# Tuning an antibody against a plant xylanase inhibitor domain protein

The starting design was an antibody Fv that sat against a xylanase inhibitor N-terminal domain-containing protein from flowering plants (Mesangiospermae). Nothing was measured in a lab: every structure and outcome was a computed prediction.

Target: MVLKLAPLLAVVFLLTGHGSAARCRDNKPRVQQTQVGFGEPPRFVVVVQNSCPMCPAVDVHINCGGFPQSLADPKVVMVIGYDDCVVNGGLPLAPLQKLSFNYTHERFGMSPKSWFLQCE

Starting design: VH: QVQLVQSGAEVKKPGASVKVSCKAFGYTFTGHYIHWVRQAPGQGLEWVGWILPRYGGTNYAQKFQGRVTMTRDTSISTAYMELSRLRSDDTAVYYCARSNADHFSFDIWGQGTMVTVSS VL: DIQMTQSPSSVSASVGDRVTIACRASESIRNVLNWYQQRPGKAPQLLIYAASKLQSGVPSRFSGSGSGTDFTLTINSLQPEDFATYYCQQDYSSPTTFGGGTKLEIK

Predicted starting complex, target first:
């Protein structure tokens, strides 16, 4: 049963796309923010993960509210407008790759905004 | 000290293309993104688009989609805007401006490049 | 797209006068509103960001106020160098947009 189903799974994979969103059920990058300093002002760590196990994610943007560039290294997160931050300078996050940064300030809301899966 | 220096005035015929350069001095070019803004004679300011120098990602105003291409060369700290299929209503001064990403504003502007489109 | 409406389109004033210029956004832009000064034949220069914060090197006779949709630029005790065109800009939502400008002329 197991070995004889392998060709069928390979065919389904090829028919559903080229390492496509079908294999990336939740293709939305994960954004997790955790408070790690409880002083005044507080400190937060933000983790952005490409949730796709198969394809690199490129040009990954997050909602970041009014996050100012001076709080982070632009190579890691670049502020390109109100509520628009580019992760990794737009360079690929490998499948399942995590990238993190931290800041000391009142909390900014952060969530995935846009991305492109480079499955080809 | 911090400045953006643009290429010289251009005179073009309808249907031609123009490529304007914008060279950055006195700051880390890849640490800021560059906007392009134009101003027709006696008119207000119109945003054309931006380029992210490190990645080369761009965002264009809808009006210019398909006619504008923004590029950069990080080795010489220079941004470029190319506008194709020129029309007489593309006659304007074209500015580059640096974004200040702490303040969401354009804090440094180039001197402007006059582009005249006439038959 | 967020439309920015400036008024008046022009104003005549004398040295020493106080002038106010209005800018209205078609929807809330919080405080993400900038003011630029453009002297004849020159590039725009940033005066005010975040609705009310003076850019470095800008004289204190300039002030900005407002939030949401209604904003003002105030110039106290006009100087000869203040006769220029003034633009508001929202950079809250893409695409960034400018007001139509207010030309400040010598009376």
């Amino acid at each position: 049963m197991v070995l004889k189903l392998a060709p069928l799974l390979a065919v389904v994979f090829l028919l559903t796309g080229h390492g496509s969103a079908a294999r990336c059920r939740d293709n939305k990058p994960r954004v997790q923010q955790t408070q790690v300093g409880f002083g005044e002002p507080p400190r937060f760590v933000v983790v952005v993960q490409n949730s796709c196990p198969m394809c690199p994610a490129v040009d990954v943007h997050i909602n970041c509210g009014g996050f100012p560039q001076s709080l982070a290294d632009p190579k890691v997160v670049m502020v390109i407008g109100y509520d628009d931050c580019v992760v990794n300078g737009g360079l690929p996050l490998a499948p399942l790759q995590k990238l993190s940064f931290n800041y000391t300030h009142e909390r900014f809301g952060m969530s995935p905004k846009s991305w492109f899966l480079q499955c080809e | 000290q911090v400045q953006l220096v643009q290429s010289g005035a251009e005179v073009k015929k309808p249907g031609a293309s123009v490529k304007v350069s914008c060279k950055a001095f006195g700051y880390t070019f890849t640490g800021h993104y560059i906007h392009w803004v134009r101003q027709a004679p006696g008119q207000g300011l119109e945003w054309v688009g931006w380029i992210l120098p490190r990645y080369g990602g761009t965002n264009y105003a809808q009006k210019f989609q398909g006619r504008v291409t923004m590029t950069r060369d990080t080795s010489i700290s220079t941004a470029y805007m190319e506008l194709s299929r020129l029309r007489s209503d593309d006659t304007a001064v074209y500015y580059c401006a640096r974004s200040n990403a702490d303040h969401f504003s354009f804090d440094i502007w180039g001197q402007g490049t006059m582009v005249t489109v006439s038959s | 797209d967020i439309q920015m409406t400036q008024s008046p389109s022009s104003v005549s004033a004398s040295v020493g006068d106080r002038v106010t210029i209005a800018c209205r956004a078609s929807e809330s832009i919080r405080n993400v509103l900038n003011w630029y000064q453009q002297r004849p034949g020159k590039a725009p220069q940033l005066l005010i960001y975040a609705a009310s914060k003076l850019q470095s090197g800008v004289p204190s006779r300039f002030s900005g106020s407002g939030s949401g949709t209604d904003f003002t630029l105030t110039i106290n005790s006009l100087q000869p160098e203040d006769f220029a065109t003034y633009y508001c800009q929202q950079d809250y939502s893409s695409p960034t947009t400018f007001g139509g400008g207010t030309k400040l002329e010598i009376k």

Binder residues carry H: (heavy) or L: (light), and target residues have no prefix. Numbering runs sequentially along each chain.

H:Tyr33, H:Trp50 and H:Leu52 covered a target strand at Met78 and Ile80, while H:Arg54 and H:Tyr55 reached nearby loops. CDR-H3 spanned from that strand to the helical Gln69 and Ser70, and the light chain gathered around Tyr82.

## 1. H:A101D

H:Ala101, in CDR-H3, rested against Gln69 and Val79. Introducing aspartate gave far looser predicted binding, so the start remained the parent, the best design so far. No reliable pose emerged, but burying a charge beside valine was plausibly costly.

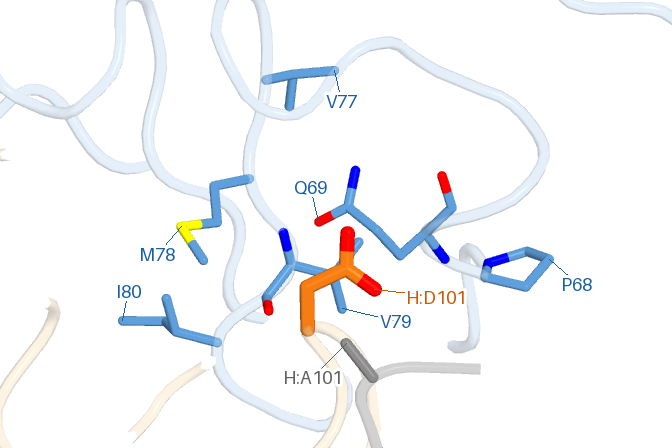
H:A101D overlaid on the parent's pose near Gln69 and Val79, with the old side chain gray, the new orange and target residues blue. Throughout, dashed lines are the polar contacts of just the one model drawn; the discussion ignores those that don't recur across predictions.

## 2. H:F104D

H:Phe104, also in CDR-H3, lay across Gly66, Val79, Gly81 and Tyr82. With aspartate in place, the design was predicted to underperform the parent and was dropped. Its placement was uncertain, though a small charged group probably could not replace a broad nonpolar ring.

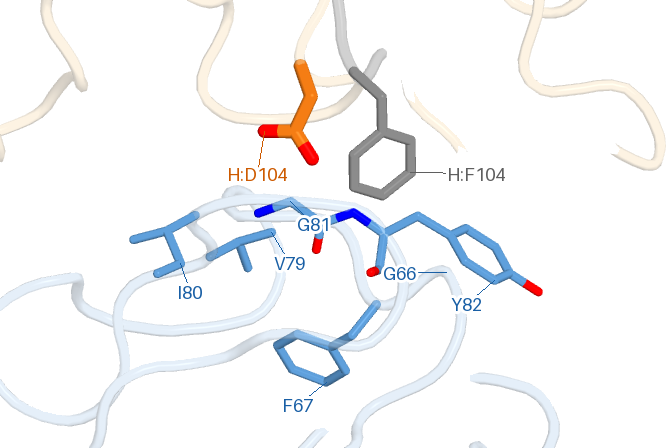
H:F104D overlaid on the parent's pose near Gly66, Val79, Gly81 and Tyr82.

## 3. H:D102Q

H:Asp102 in CDR-H3 touched Pro68 and hydrogen-bonded to the Ser70 side chain and the backbones of Gln69 and Ser70. In brief, the prediction for glutamine was much worse, and the parent stayed. There was no trustworthy pose, but a longer, neutral side chain may have fitted those bonding partners poorly.

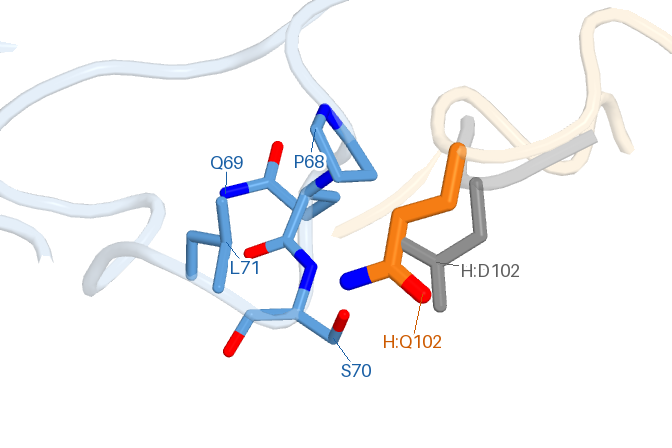
H:D102Q overlaid on the parent's pose beside Pro68, Gln69 and Ser70.

## 4. L:T96R

L:Thr96, in CDR-L3, had no consistent contact with the target. Introducing arginine gave tighter predicted binding, and this design became the parent. L:Arg96 hydrogen-bonded to the Ile80 backbone, its length apparently bridging a gap that threonine could not.

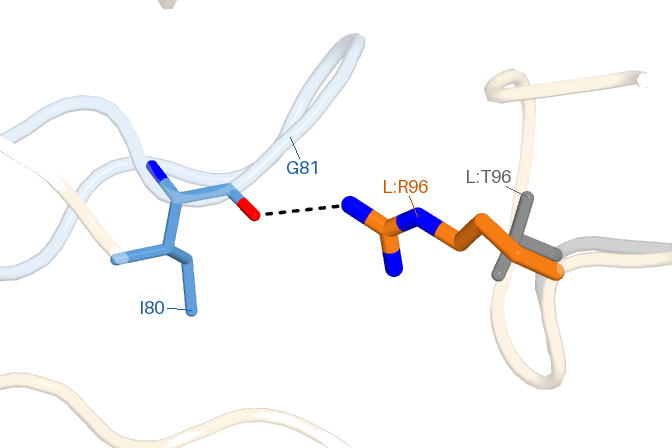
L:T96R beside Ile80 and Gly81.

## 5. L:D91S

L:Asp91, in the same loop, only grazed Tyr82. With serine there, the design fell far below the parent in the prediction and was set aside. It could not be placed reliably, and so faint a contact did not explain the loss.

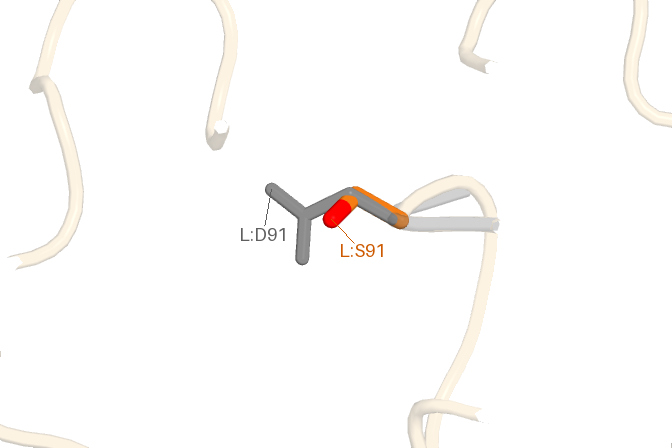
L:D91S overlaid on the parent's pose, with no target residue close enough to draw.

## 6. H:A101Q

H:Ala101 now touched Val79 and shared a backbone hydrogen bond with Gln69. In a word, the prediction for glutamine was better, and the mutation was carried forward. H:Gln101 kept both contacts and added hydrogen bonds to Gln69 and the Val79 backbone. Unlike aspartate, its neutral amide could donate as well as accept hydrogen bonds, which likely suited this site.

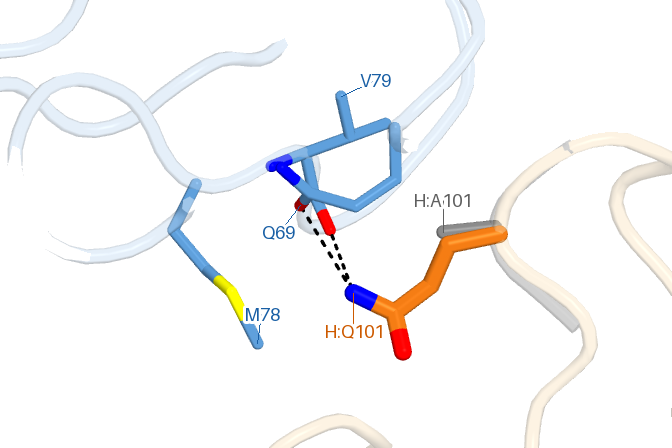
H:A101Q among Gln69, Met78 and Val79.

## 7. H:R54N

H:Arg54, in CDR-H2, leaned on Lys75. Introducing asparagine left predicted binding about steady, so the parent kept arginine. H:Asn54 scarcely reached Lys75, and other contacts reshuffled: H:Pro53 replaced H:Leu52 against Met78, H:Tyr55 gained Gly90, and H:Gln101 lost its bond to Val79. Gains and losses may have cancelled.

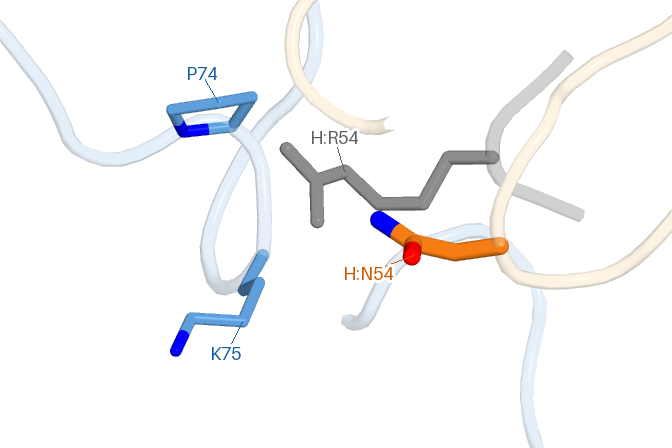
H:R54N near Pro74 and Lys75.

## 8. H:Y33F, H:F104M and L:Y92F

H:Tyr33 in CDR-H1 covered Met78 and Ile80, H:Phe104 retained its original contacts, and L:Tyr92 in CDR-L3 lay against Tyr82. With all three mutations in place, the design was predicted to outbind the parent and replaced it.

H:Phe33 kept both partners, H:Met104 settled on Ile80, and L:Phe92 added a backbone-to-backbone hydrogen bond with Tyr82. Elsewhere, H:Leu52 moved from Met78 to Val86 and H:Arg54 bonded to the Lys75 backbone, while H:Gln101 lost its backbone bond with Gln69. The nonpolar fit may have improved, but no single mutation could be credited.

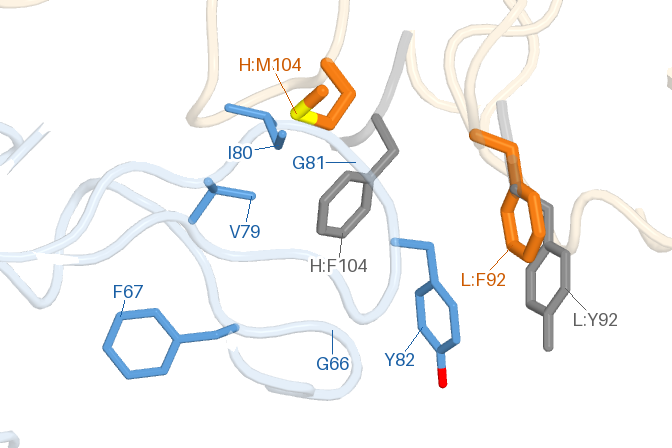
H:F104M and L:Y92F near Val79, Ile80, Gly81 and Tyr82.

## 9. H:Q101S

H:Gln101 now nestled against Gln69, Met78 and Val79. The computed verdict on serine was far worse, so glutamine stayed. No dependable pose resulted. Serine probably offered a polar group without glutamine's reach.

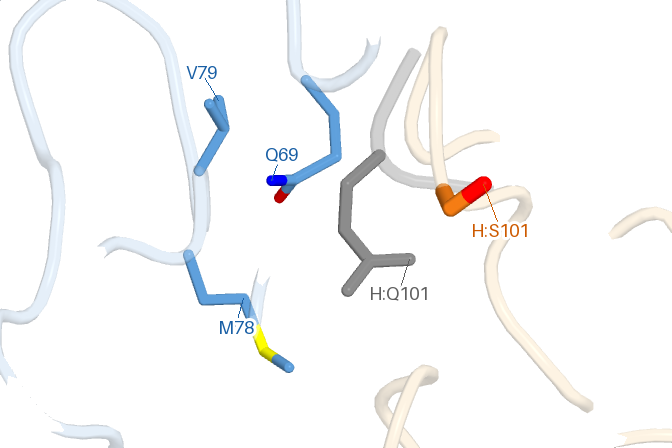
H:Q101S overlaid on the parent's pose near Gln69, Met78 and Val79.

## 10. H:D102Q, L:R30V and L:F92L

H:Asp102 bonded to the Ser70 backbone, while L:Arg30 in CDR-L1 and L:Phe92 both contacted Tyr82. Introducing glutamine, valine and leucine, respectively, gave much looser predicted binding, and none was kept. The pose was unresolved. H:D102Q had already done badly alone, so the light-chain mutations could not be judged.

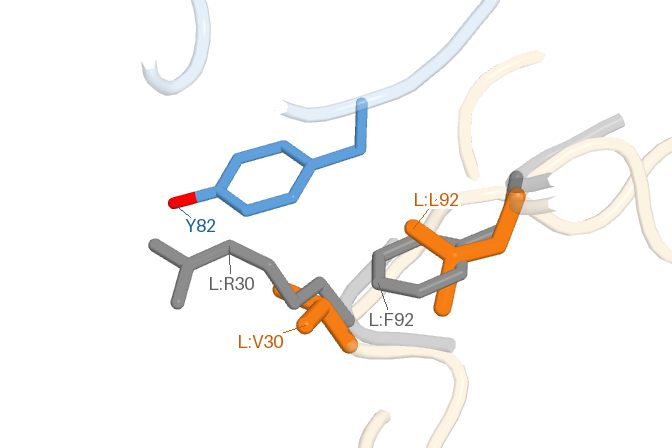
L:F92L and L:R30V overlaid on the parent's pose around Tyr82.

## 11. H:F33W

H:Phe33 sat on Met78 and Ile80. With tryptophan in place, the design was predicted to trail the parent by a wide margin and was discarded. The pose shifted: H:Trp33 held only Ile80, H:Leu52 lost Val86, and H:Arg54 lost Gly89 and Leu91. The larger ring probably displaced the neighbouring CDR-H2 from its contacts.

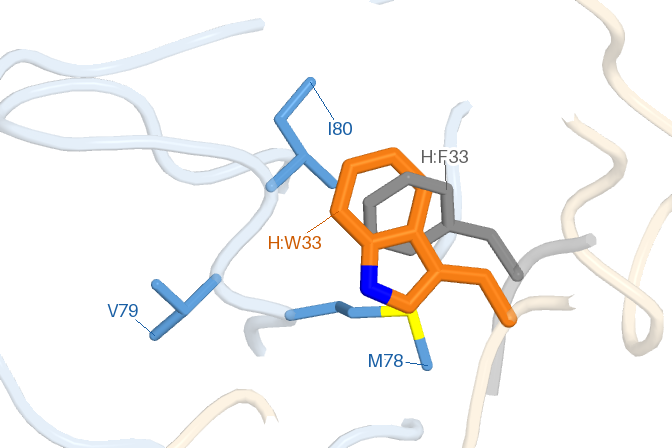
H:F33W beside Met78, Val79 and Ile80.

## 12. H:R54N, H:Q101T and H:D102Y

H:Arg54 contacted Lys75, Gly89 and Leu91, H:Gln101 bridged Gln69 and the strand, and H:Asp102 held Ser70. Summed up, the prediction was much worse, and the parent stood. No convincing pose emerged. Earlier single mutations pointed toward the CDR-H3 changes, although H:Arg54 had more to lose than in design 7.

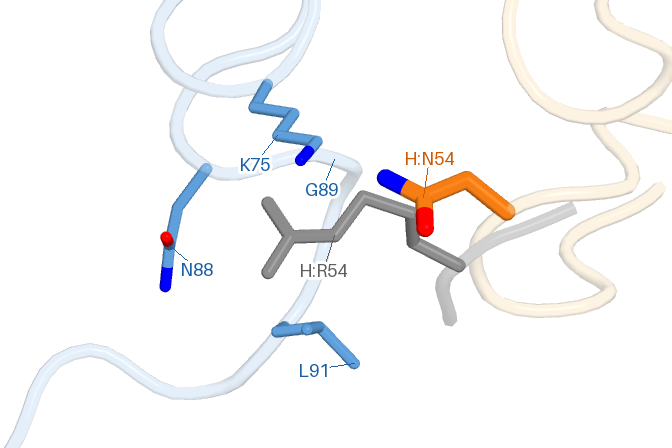
H:R54N near Lys75, Asn88, Gly89 and Leu91.

## 13. H:T30G, H:H32D and H:F33L

In CDR-H1, H:Thr30 and H:His32 just brushed Met78, while H:Phe33 covered Met78 and Ile80. Introducing the three mutations gave far weaker predicted binding, and they were dropped. H:Gly30 made no lasting contact, H:Asp32 still skimmed Met78, and H:Leu33 kept only Ile80. H:Arg54 lost its bond to Lys75 and sat near that residue's like charge. Poorer strand coverage and repulsion may both have contributed, but the mutations' effects could not be separated.

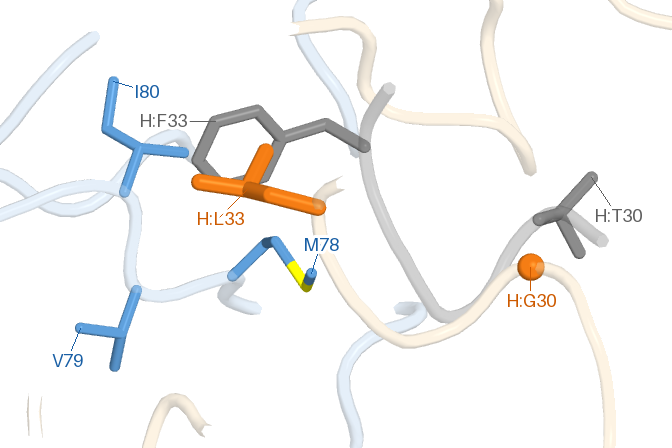
H:F33L and H:T30G near Met78, Val79 and Ile80.

## 14. H:L52W

H:Leu52, in CDR-H2, touched Val86. With tryptophan there, the design was predicted to fall well short of the parent and was not kept. H:Trp52 reached Met78, Val86 and Gly89, but H:Arg54 lost Gly89, Leu91 and its bond to Lys75. The added contacts apparently came at the expense of more useful ones.

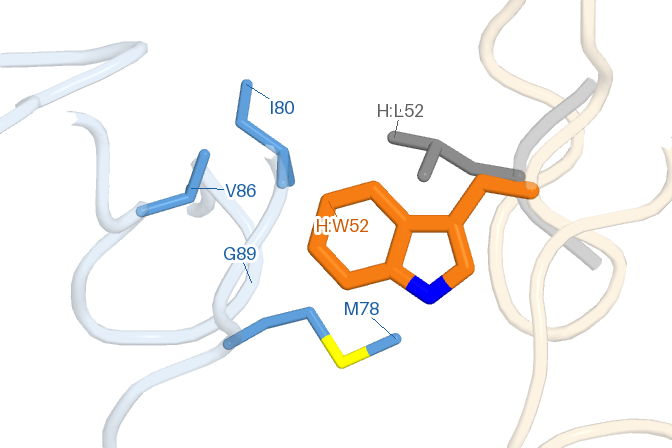
H:L52W near Met78, Ile80, Val86 and Gly89, with the parent overlaid on the new pose.

## The final design and what the target favored

Design 8 was the best overall, with far better predicted binding than the start and a confidently modelled interface. It carried H:Y33F, H:A101Q, H:F104M, L:Y92F and L:T96R.

Final design: VH: QVQLVQSGAEVKKPGASVKVSCKAFGYTFTGHFIHWVRQAPGQGLEWVGWILPRYGGTNYAQKFQGRVTMTRDTSISTAYMELSRLRSDDTAVYYCARSNQDHMSFDIWGQGTMVTVSS VL: DIQMTQSPSSVSASVGDRVTIACRASESIRNVLNWYQQRPGKAPQLLIYAASKLQSGVPSRFSGSGSGTDFTLTINSLQPEDFATYYCQQDFSSPRTFGGGTKLEIK

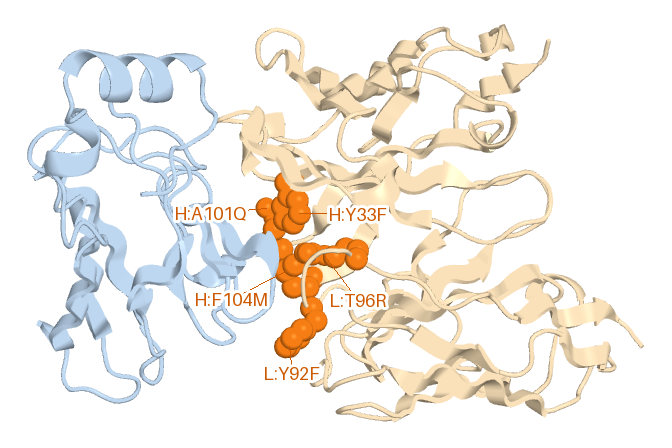
The final complex, with the target pale blue, the binder pale orange and side chains that differ from the start as orange spheres.

The predictions favored nonpolar cover for Met78, Ile80 and Val86, supplied by H:Phe33, H:Trp50, H:Leu52 and H:Met104. Around that core, they preferred a long neutral amide at H:101, aspartate at H:102 against Ser70, and arginine at L:96 reaching the Ile80 backbone. L:Arg30 and an aromatic ring at L:92 flanked Tyr82, while H:Arg54 and H:Tyr55 held the loops around Lys75 and Gly89, though none of these four was shown to be essential alone.

The predictions argued against aspartate at H:101 or H:104, serine at H:101, and tryptophan's bulk at H:33 or H:52. They also favored keeping H:Asp102 and L:Asp91, even though the latter hardly met the target.